# Fitting a nanobody to the acidic flank of PurS

The surface this nanobody covers combines a strand rich in acidic and aromatic side chains with a neighbouring helix. It belongs to bacterial PurS, a subunit of phosphoribosylformylglycinamidine synthase. All structures and binding effects here are computed rather than measured.

Target sequence: MYKVKVYVTLREGILDPQGVAIKQSLAQLGYSEVQDVRAGKYLELLIEKTDRDLDDVIREVCGRVLSNPVIEDYRYEIEECVAP

Starting nanobody: QVQLQESGGGLVQPGGSLRLSCAASGLTSSSSVMGWFRQAPGKEREFVAMIRSIYDSTDYADSVKGRFTISRDNGKNTVYLQMDSLKPEDTAVYYCAASDRYIVGDDGEVPYDSWGQGTQVTVSS

In silico complex, binder last:
Amino acid sequence: MYKVKVYVTLREGILDPQGVAIKQSLAQLGYSEVQDVRAGKYLELLIEKTDRDLDDVIREVCGRVLSNPVIEDYRYEIEECVAP
Amino acid sequence: QVQLQESGGGLVQPGGSLRLSCAASGLTSSSSVMGWFRQAPGKEREFVAMIRSIYDSTDYADSVKGRFTISRDNGKNTVYLQMDSLKPEDTAVYYCAASDRYIVGDDGEVPYDSWGQGTQVTVSS
Repeated sequence: MYKVKVYVTLREGILDPQGVAIKQSLAQLGYSEVQDVRAGKYLELLIEKTDRDLDDVIREVCGRVLSNPVIEDYRYEIEECVAP
Repeated sequence: QVQLQESGGGLVQPGGSLRLSCAASGLTSSSSVMGWFRQAPGKEREFVAMIRSIYDSTDYADSVKGRFTISRDNGKNTVYLQMDSLKPEDTAVYYCAASDRYIVGDDGEVPYDSWGQGTQVTVSS
């Protein structure tokens, strides 16, 4: 078993309405020093190794399901899962 | 902190073989990677080969596929680069590199953050 950490973020230049809303809320609460907020996704996958190349599987899943490749970038890291 | 020690460089005739070694200390994560890069005089440093610390995941530059083999010592942080069928264009300083966390992206990779001092490989007729 492998643990895969996936980080999905908006590409530079893409408008982030959630980030704008969070920035406005922070300013109202007195945290005007926060000049920008960009929201993203963090996912942890538990994957069994099969005959398929693990990097190919992860790239396929990230590109087809976990991100919108038009507006988002993804990154991933593969760790060995320590079984109890 | 990660420390890398290369060895095995030298002078060899075309068609010959050399084996480079890189001993690492300080790598702690199963997501780590080690690899080899090379830099010929007047050229940019280029990727040669890499190996993950988990399962049999390797990659090679097109220019060395079928001639070079990267491997890892069982249970240790020592990597080898077996170089066969050497050509004059393989002449370069070869650098061992590592990262304790290998993160792969569709927009780029985190650069290798630890480097050895380099070992000279010369292929001369």

Residues are numbered sequentially along each chain, without an antibody scheme. Of the three binding loops, CDR3 initially lies along the target's strand from D73 to E77, CDR1 meets its E77 and E80, and CDR2 reaches its Y2, L54, D55 and I78. Each round modifies the running best, beginning with this design.

## Round 1: V104Q

Where does V104Q stand relative to the running best in binding PurS?

Prediction: Far behind.

In CDR3, V104 rests against target Y76, and their backbones share a hydrogen bond. With glutamine, the binder cannot be placed reliably. A longer, polar side chain probably suits this aromatic neighbour less well than compact, strand-favoring valine.

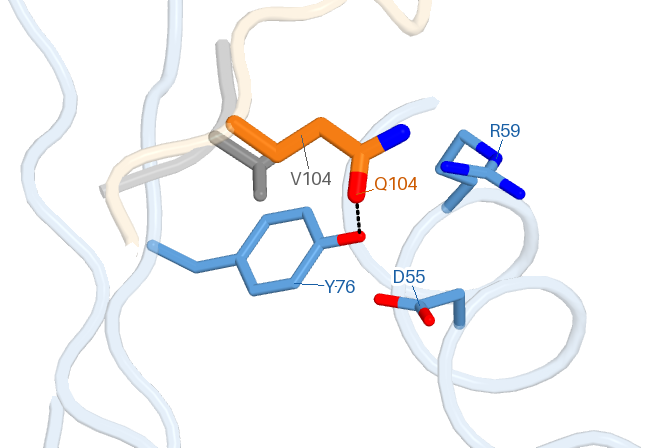
V104Q is shown with the old side chain in gray, the new one in orange, and target D55, R59 and Y76 in blue. Throughout, dashed lines are the polar contacts of just the one model drawn; only those that persist from model to model count as bonds in the text.

## Round 2: S31I

How does S31I affect the bound state?

Prediction: It is strongly destabilised.

The CDR1 serine hydrogen-bonds to target E77. Isoleucine removes the hydroxyl and brings hydrophobic bulk toward an acid, which may be why no dependable complex emerges.

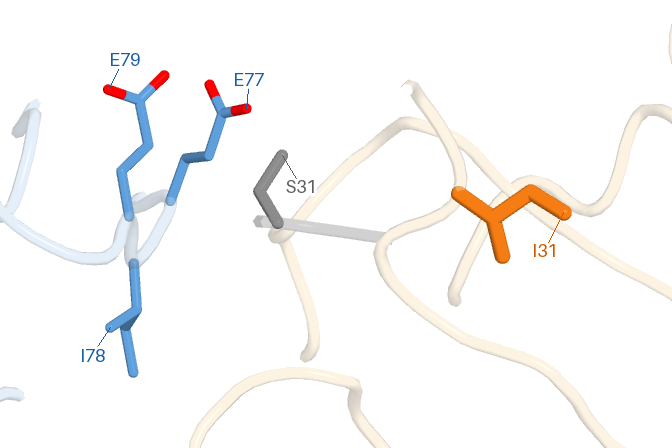
S31I is overlaid on the earlier pose beside target E77, I78 and E79.

## Round 3: S99G

Would one expect S99G to bind less well than the running best?

Prediction: Yes, much weaker binding is expected.

S99 in CDR3 has no lasting contact with PurS, so contacts do not explain why the variant's placement becomes uncertain. Glycine might make the loop too flexible.

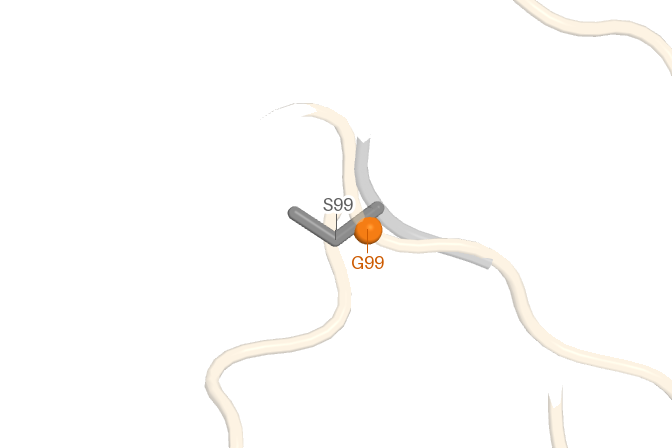
S99G is overlaid on the earlier pose, with no target residue near enough to draw.

## Round 4: I103L/V104M

Does I103L/V104M make the binder less effective?

Prediction: Yes, far less effective.

Binder I103 lies against target R75 and E77, and binder V104 against target Y76. Both replacements stay hydrophobic but lose the branching near the backbone that favors an extended chain. Shape may therefore matter, though the unresolved complex cannot single out either substitution.

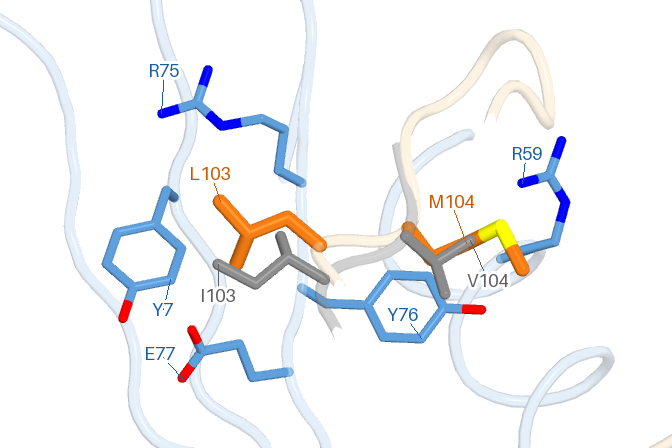
I103L/V104M appears with target Y7, R59, R75, Y76 and E77.

## Round 5: S53I

Would S53I be worth keeping for binding?

Prediction: No, binding declines sharply in this design.

S53 in CDR2 makes no consistent target contact, yet isoleucine leaves the binding arrangement uncertain. The contacts offer no explanation.

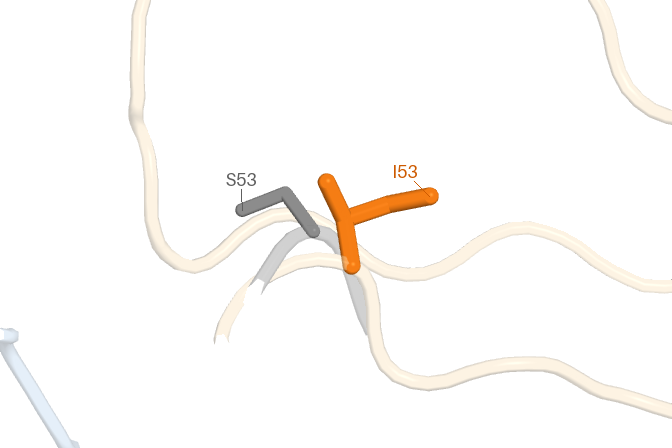
S53I is shown with no target residue close enough to draw.

## Round 6: V104M

Where does V104M alone stand against the running best?

Prediction: Far behind, so the starting design remains in place.

Valine's fit against target Y76 gives way to an unreliable placement, even without I103L. Polar glutamine and hydrophobic methionine both fail here, suggesting a need for valine's short, branched shape.

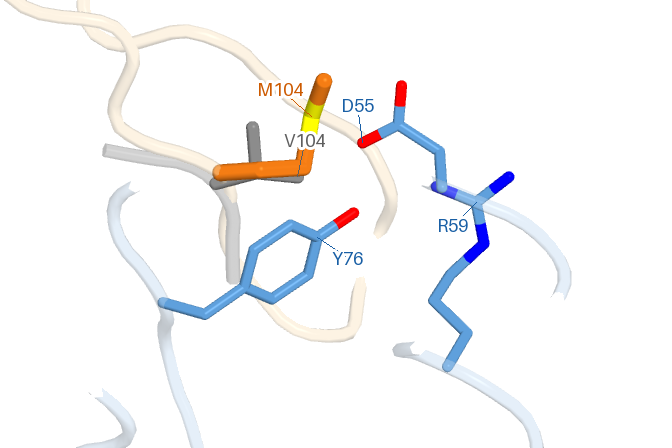
V104M appears with target D55, R59 and Y76.

## Round 7: R52Q/G105K

What does R52Q/G105K do to the bound state?

Prediction: It is stabilised, and both substitutions carry forward.

In CDR2, R52 forms a salt bridge with target D55 and leans on target I78, whereas glutamine only grazes that aspartate. In CDR3, K105 brushes target Y74 and R75, much as glycine does.

The gains lie elsewhere: binder Y102 now hydrogen-bonds to target D55, and binder Y55 to that residue's backbone. Meanwhile, binder S30 and S31 lose their bonds to target E80 and E77, respectively. Removing arginine may let the tyrosines settle around the aspartate, but neither substitution is tested alone.

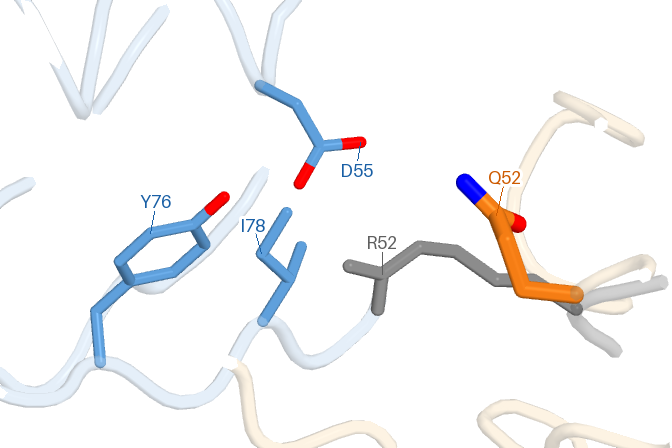
R52Q appears with target D55, Y76 and I78.

## Round 8: Q52K/Y55L

Should Q52K/Y55L bind less well than the running best?

Prediction: Yes, weaker binding is expected.

Binder K52 restores a salt bridge to target D55, and binder I54 gains contact with target E79. The new leucine nestles against target Y2, L54 and I78 but lacks tyrosine's hydrogen bonds to target D55. That loss plausibly outweighs the gains.

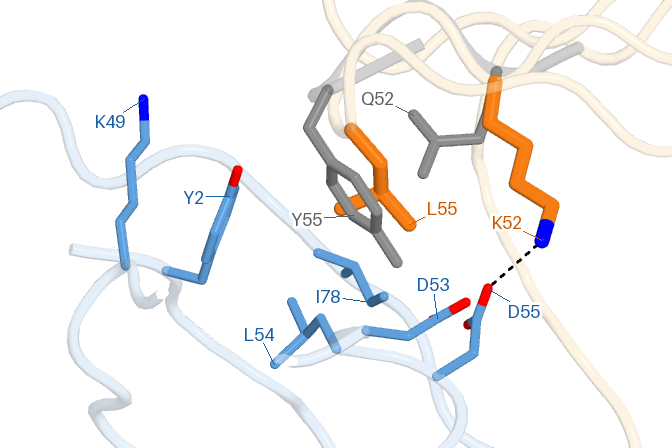
Q52K/Y55L appears with target residues including Y2, L54, D55 and I78.

## Round 9: S31I/S32K/K105Y

Does S31I/S32K/K105Y leave the binder less effective?

Prediction: Yes, by a wide margin.

In the running best, S31 hydrogen-bonds to the backbone of target E80, S32 has no stable partner, and K105 skims target Y74 and R75. The variant has no trustworthy placement. S31I is a reasonable suspect, given its result alone.

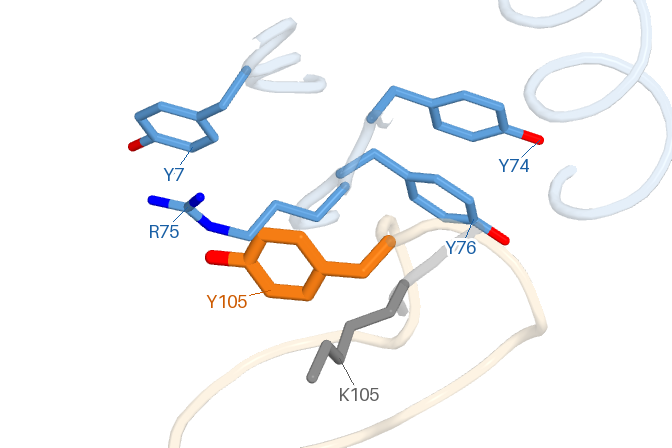
K105Y is overlaid on the earlier pose near target Y7, Y74, R75 and Y76.

## Round 10: Q52K/S99G

Is Q52K/S99G worth adopting?

Prediction: No, binding falls steeply.

Binder Q52 only brushes target D55, and lysine could offer it a complementary charge, but the complex is too uncertain to show this. As in round 3, S99G may be loosening CDR3.

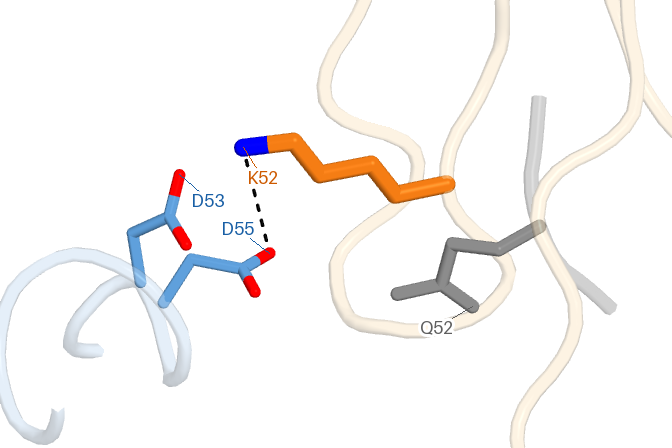
Q52K appears with target D53 and D55.

## Round 11: Y55W/S57G/I103N

How does Y55W/S57G/I103N compare with the running best?

Prediction: It falls far behind.

Tryptophan lacks the hydroxyl that binder Y55 offers target D55. Glycine may loosen CDR2 where S57 skirts target D53 and D55, while asparagine replaces the hydrophobic I103 side chain resting on target E77. Any of these could explain the lack of a convincing complex.

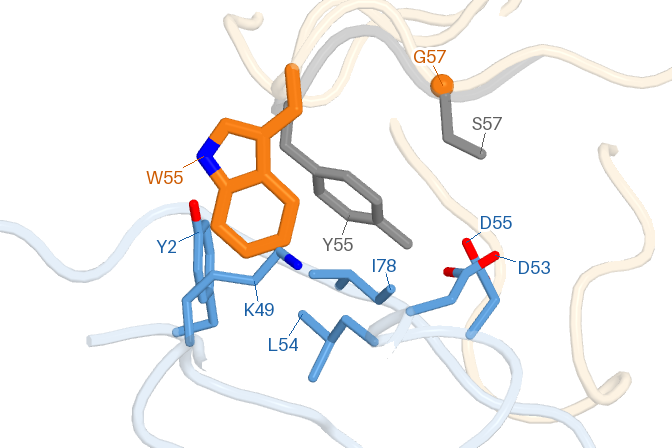
Y55W/S57G is overlaid on the earlier pose near target residues including D53, L54 and D55.

## Round 12: R101Q/Y102F/D106N

How does the bound state respond to R101Q/Y102F/D106N?

Prediction: It is greatly destabilised.

These CDR3 substitutions remove the charge behind R101's salt bridge to target E77 and the hydroxyl that Y102 offers target D55. D106N might ease repulsion from target D73 while retaining backbone pairing with target Y74, but no reliable arrangement emerges. The lost charge and hydroxyl are plausible causes, though neither is isolated.

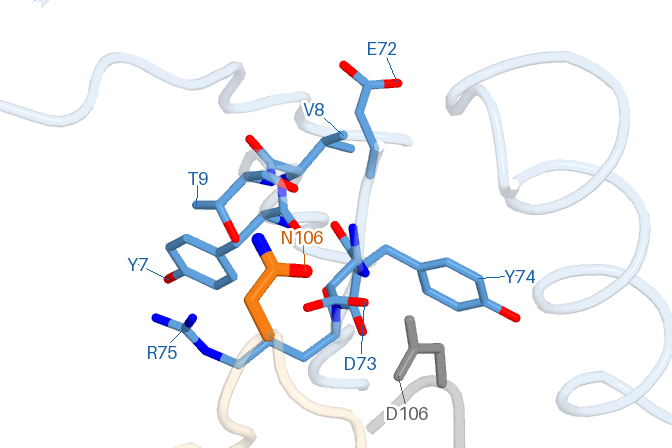
D106N is overlaid on the earlier pose near target residues including E72, D73 and Y74.

## Round 13: Q52K/S53I/K105Y

Would one anticipate weaker binding from Q52K/S53I/K105Y?

Prediction: No, better binding is expected, and all three join the running best.

Binder K52 turns a glancing contact with target D55 into a salt bridge, this time with binder Y55 and S99 intact. Binder Y105 lies against target R75, and its backbone hydrogen-bonds to target R59. An aromatic ring plausibly suits these arginines better than a positive lysine. Binder S30 also gains a hydrogen bond to target E80, and binder I54 meets target E79.

Binder I53, like the serine it replaces, has no persistent partner. It is harmful alone in the starting design, so it may simply be tolerated in this combination.

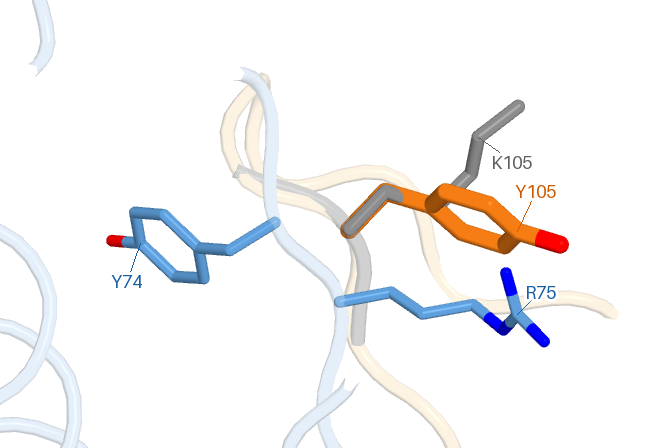
K105Y appears with target Y74 and R75.

## Round 14: Y102S/Y105D

Does Y102S/Y105D reduce the binder's effectiveness?

Prediction: Yes, severely.

Binder Y102 covers target D55 and I78, while binder Y105 covers target R75. With small polar replacements, the binder's position becomes unclear. Aspartate could in principle pair with the arginine, but losing both rings probably removes too much contact surface.

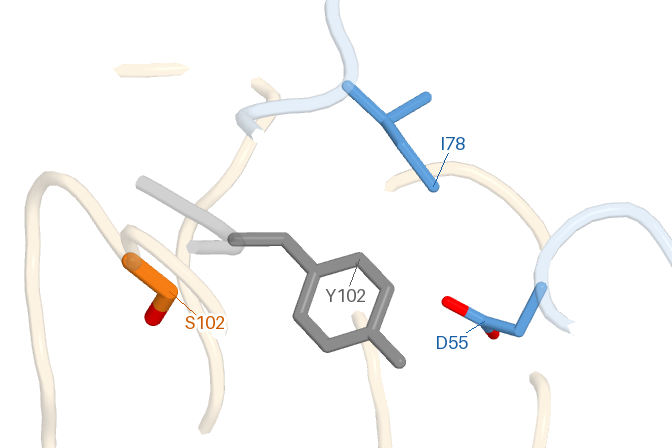
Y102S appears with target D55 and I78.

## Round 15: S31G/K52N

Would S31G/K52N be worth keeping?

Prediction: No, binding declines.

Glycine loses serine's hydrogen bond to the backbone of target E80. Asparagine, shorter than lysine and neutral, gives up the salt bridge and scarcely reaches target D55. Binder S30 also loses its bond to target E80, and binder Y105 and D106 lose theirs to target R59, suggesting that the disturbance spreads across the interface.

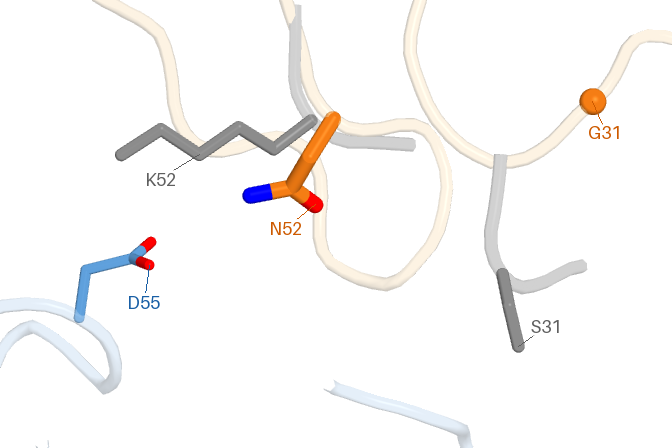
S31G/K52N appears with target D55, with the old binder overlaid on the new pose.

## Round 16: S31N/Y55L/G108S

Where does S31N/Y55L/G108S stand relative to the running best?

Prediction: Far behind.

Binder Y55 now hydrogen-bonds to target D53 and D55, which a leucine side chain cannot do. S31N alters the partner of target E80's backbone, and G108S adds a side chain near target R59. The variant cannot be placed with confidence. Y55L is a suspect after round 8, but is never tested alone.

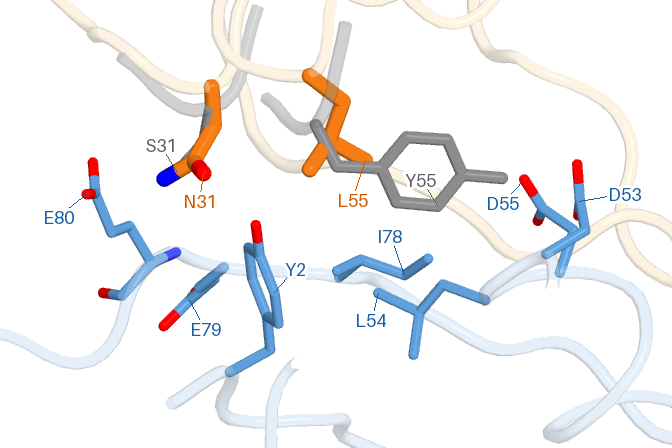
S31N/Y55L is overlaid on the earlier pose near target residues including D53, D55 and E80.

## Round 17: S32K

What is the impact of S32K on the bound state?

Prediction: It is stabilised, and the substitution is kept.

The CDR1 serine has no regular partner, and lysine only lightly touches target I78. Binder Y55 gains contact with target D53 and I78, while binder S30 loses its bond to target E80 and binder I54 leaves target Y2. Positive charge may suit this acidic surface, although no new salt bridge appears. The result also suggests that S32K is not what sinks round 9.

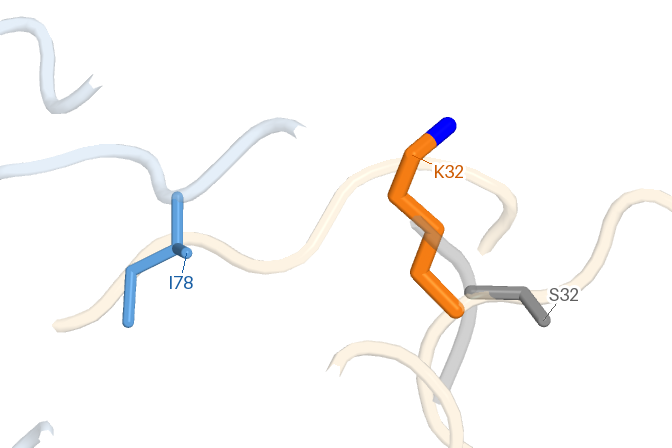
S32K appears with target I78.

## What PurS wants from a binder

The best design carries S32K/R52K/S53I/G105Y. It is predicted to bind far better than the start, with a confidently modelled interface.

Final nanobody: QVQLQESGGGLVQPGGSLRLSCAASGLTSSSKVMGWFRQAPGKEREFVAMIKIIYDSTDYADSVKGRFTISRDNGKNTVYLQMDSLKPEDTAVYYCAASDRYIVYDDGEVPYDSWGQGTQVTVSS

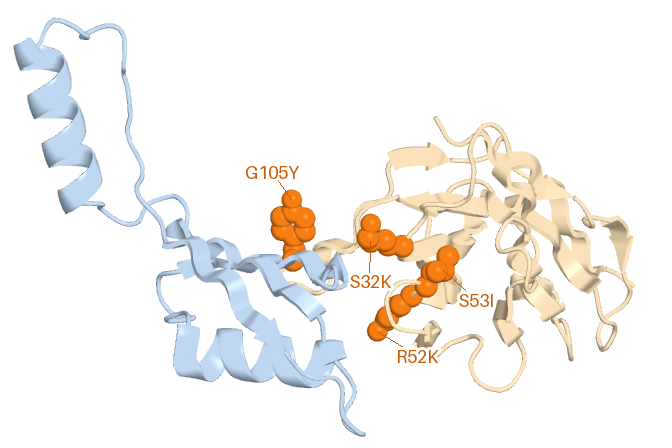
The final complex shows the target in pale blue and the binder in pale orange, with side chains that differ from the start as orange spheres.

The predictions favor a CDR3 that pairs with the target's strand, joining the backbones of binder Y102, V104 and D106 to those of target I78, Y76 and Y74. Along it, they favor compact valine at 104, arginine at 101 and isoleucine at 103 against target E77, and tyrosine at 105 against target R75.

On the helix, target D55 is the hub. The best model surrounds it with a positive K52 and the hydrogen-bonding tyrosines Y55 and Y102 from the binder. Nearby, hydrophobic binder I54 covers target I78 to E80, and lysine is favored at binder position 32.

The predictions argue most directly against long, flexible side chains at binder position 104, isoleucine at 31 and glycine at 99. Combinations that remove the interface tyrosines also fare badly, so the modelled preference is to keep both their rings and their hydroxyls.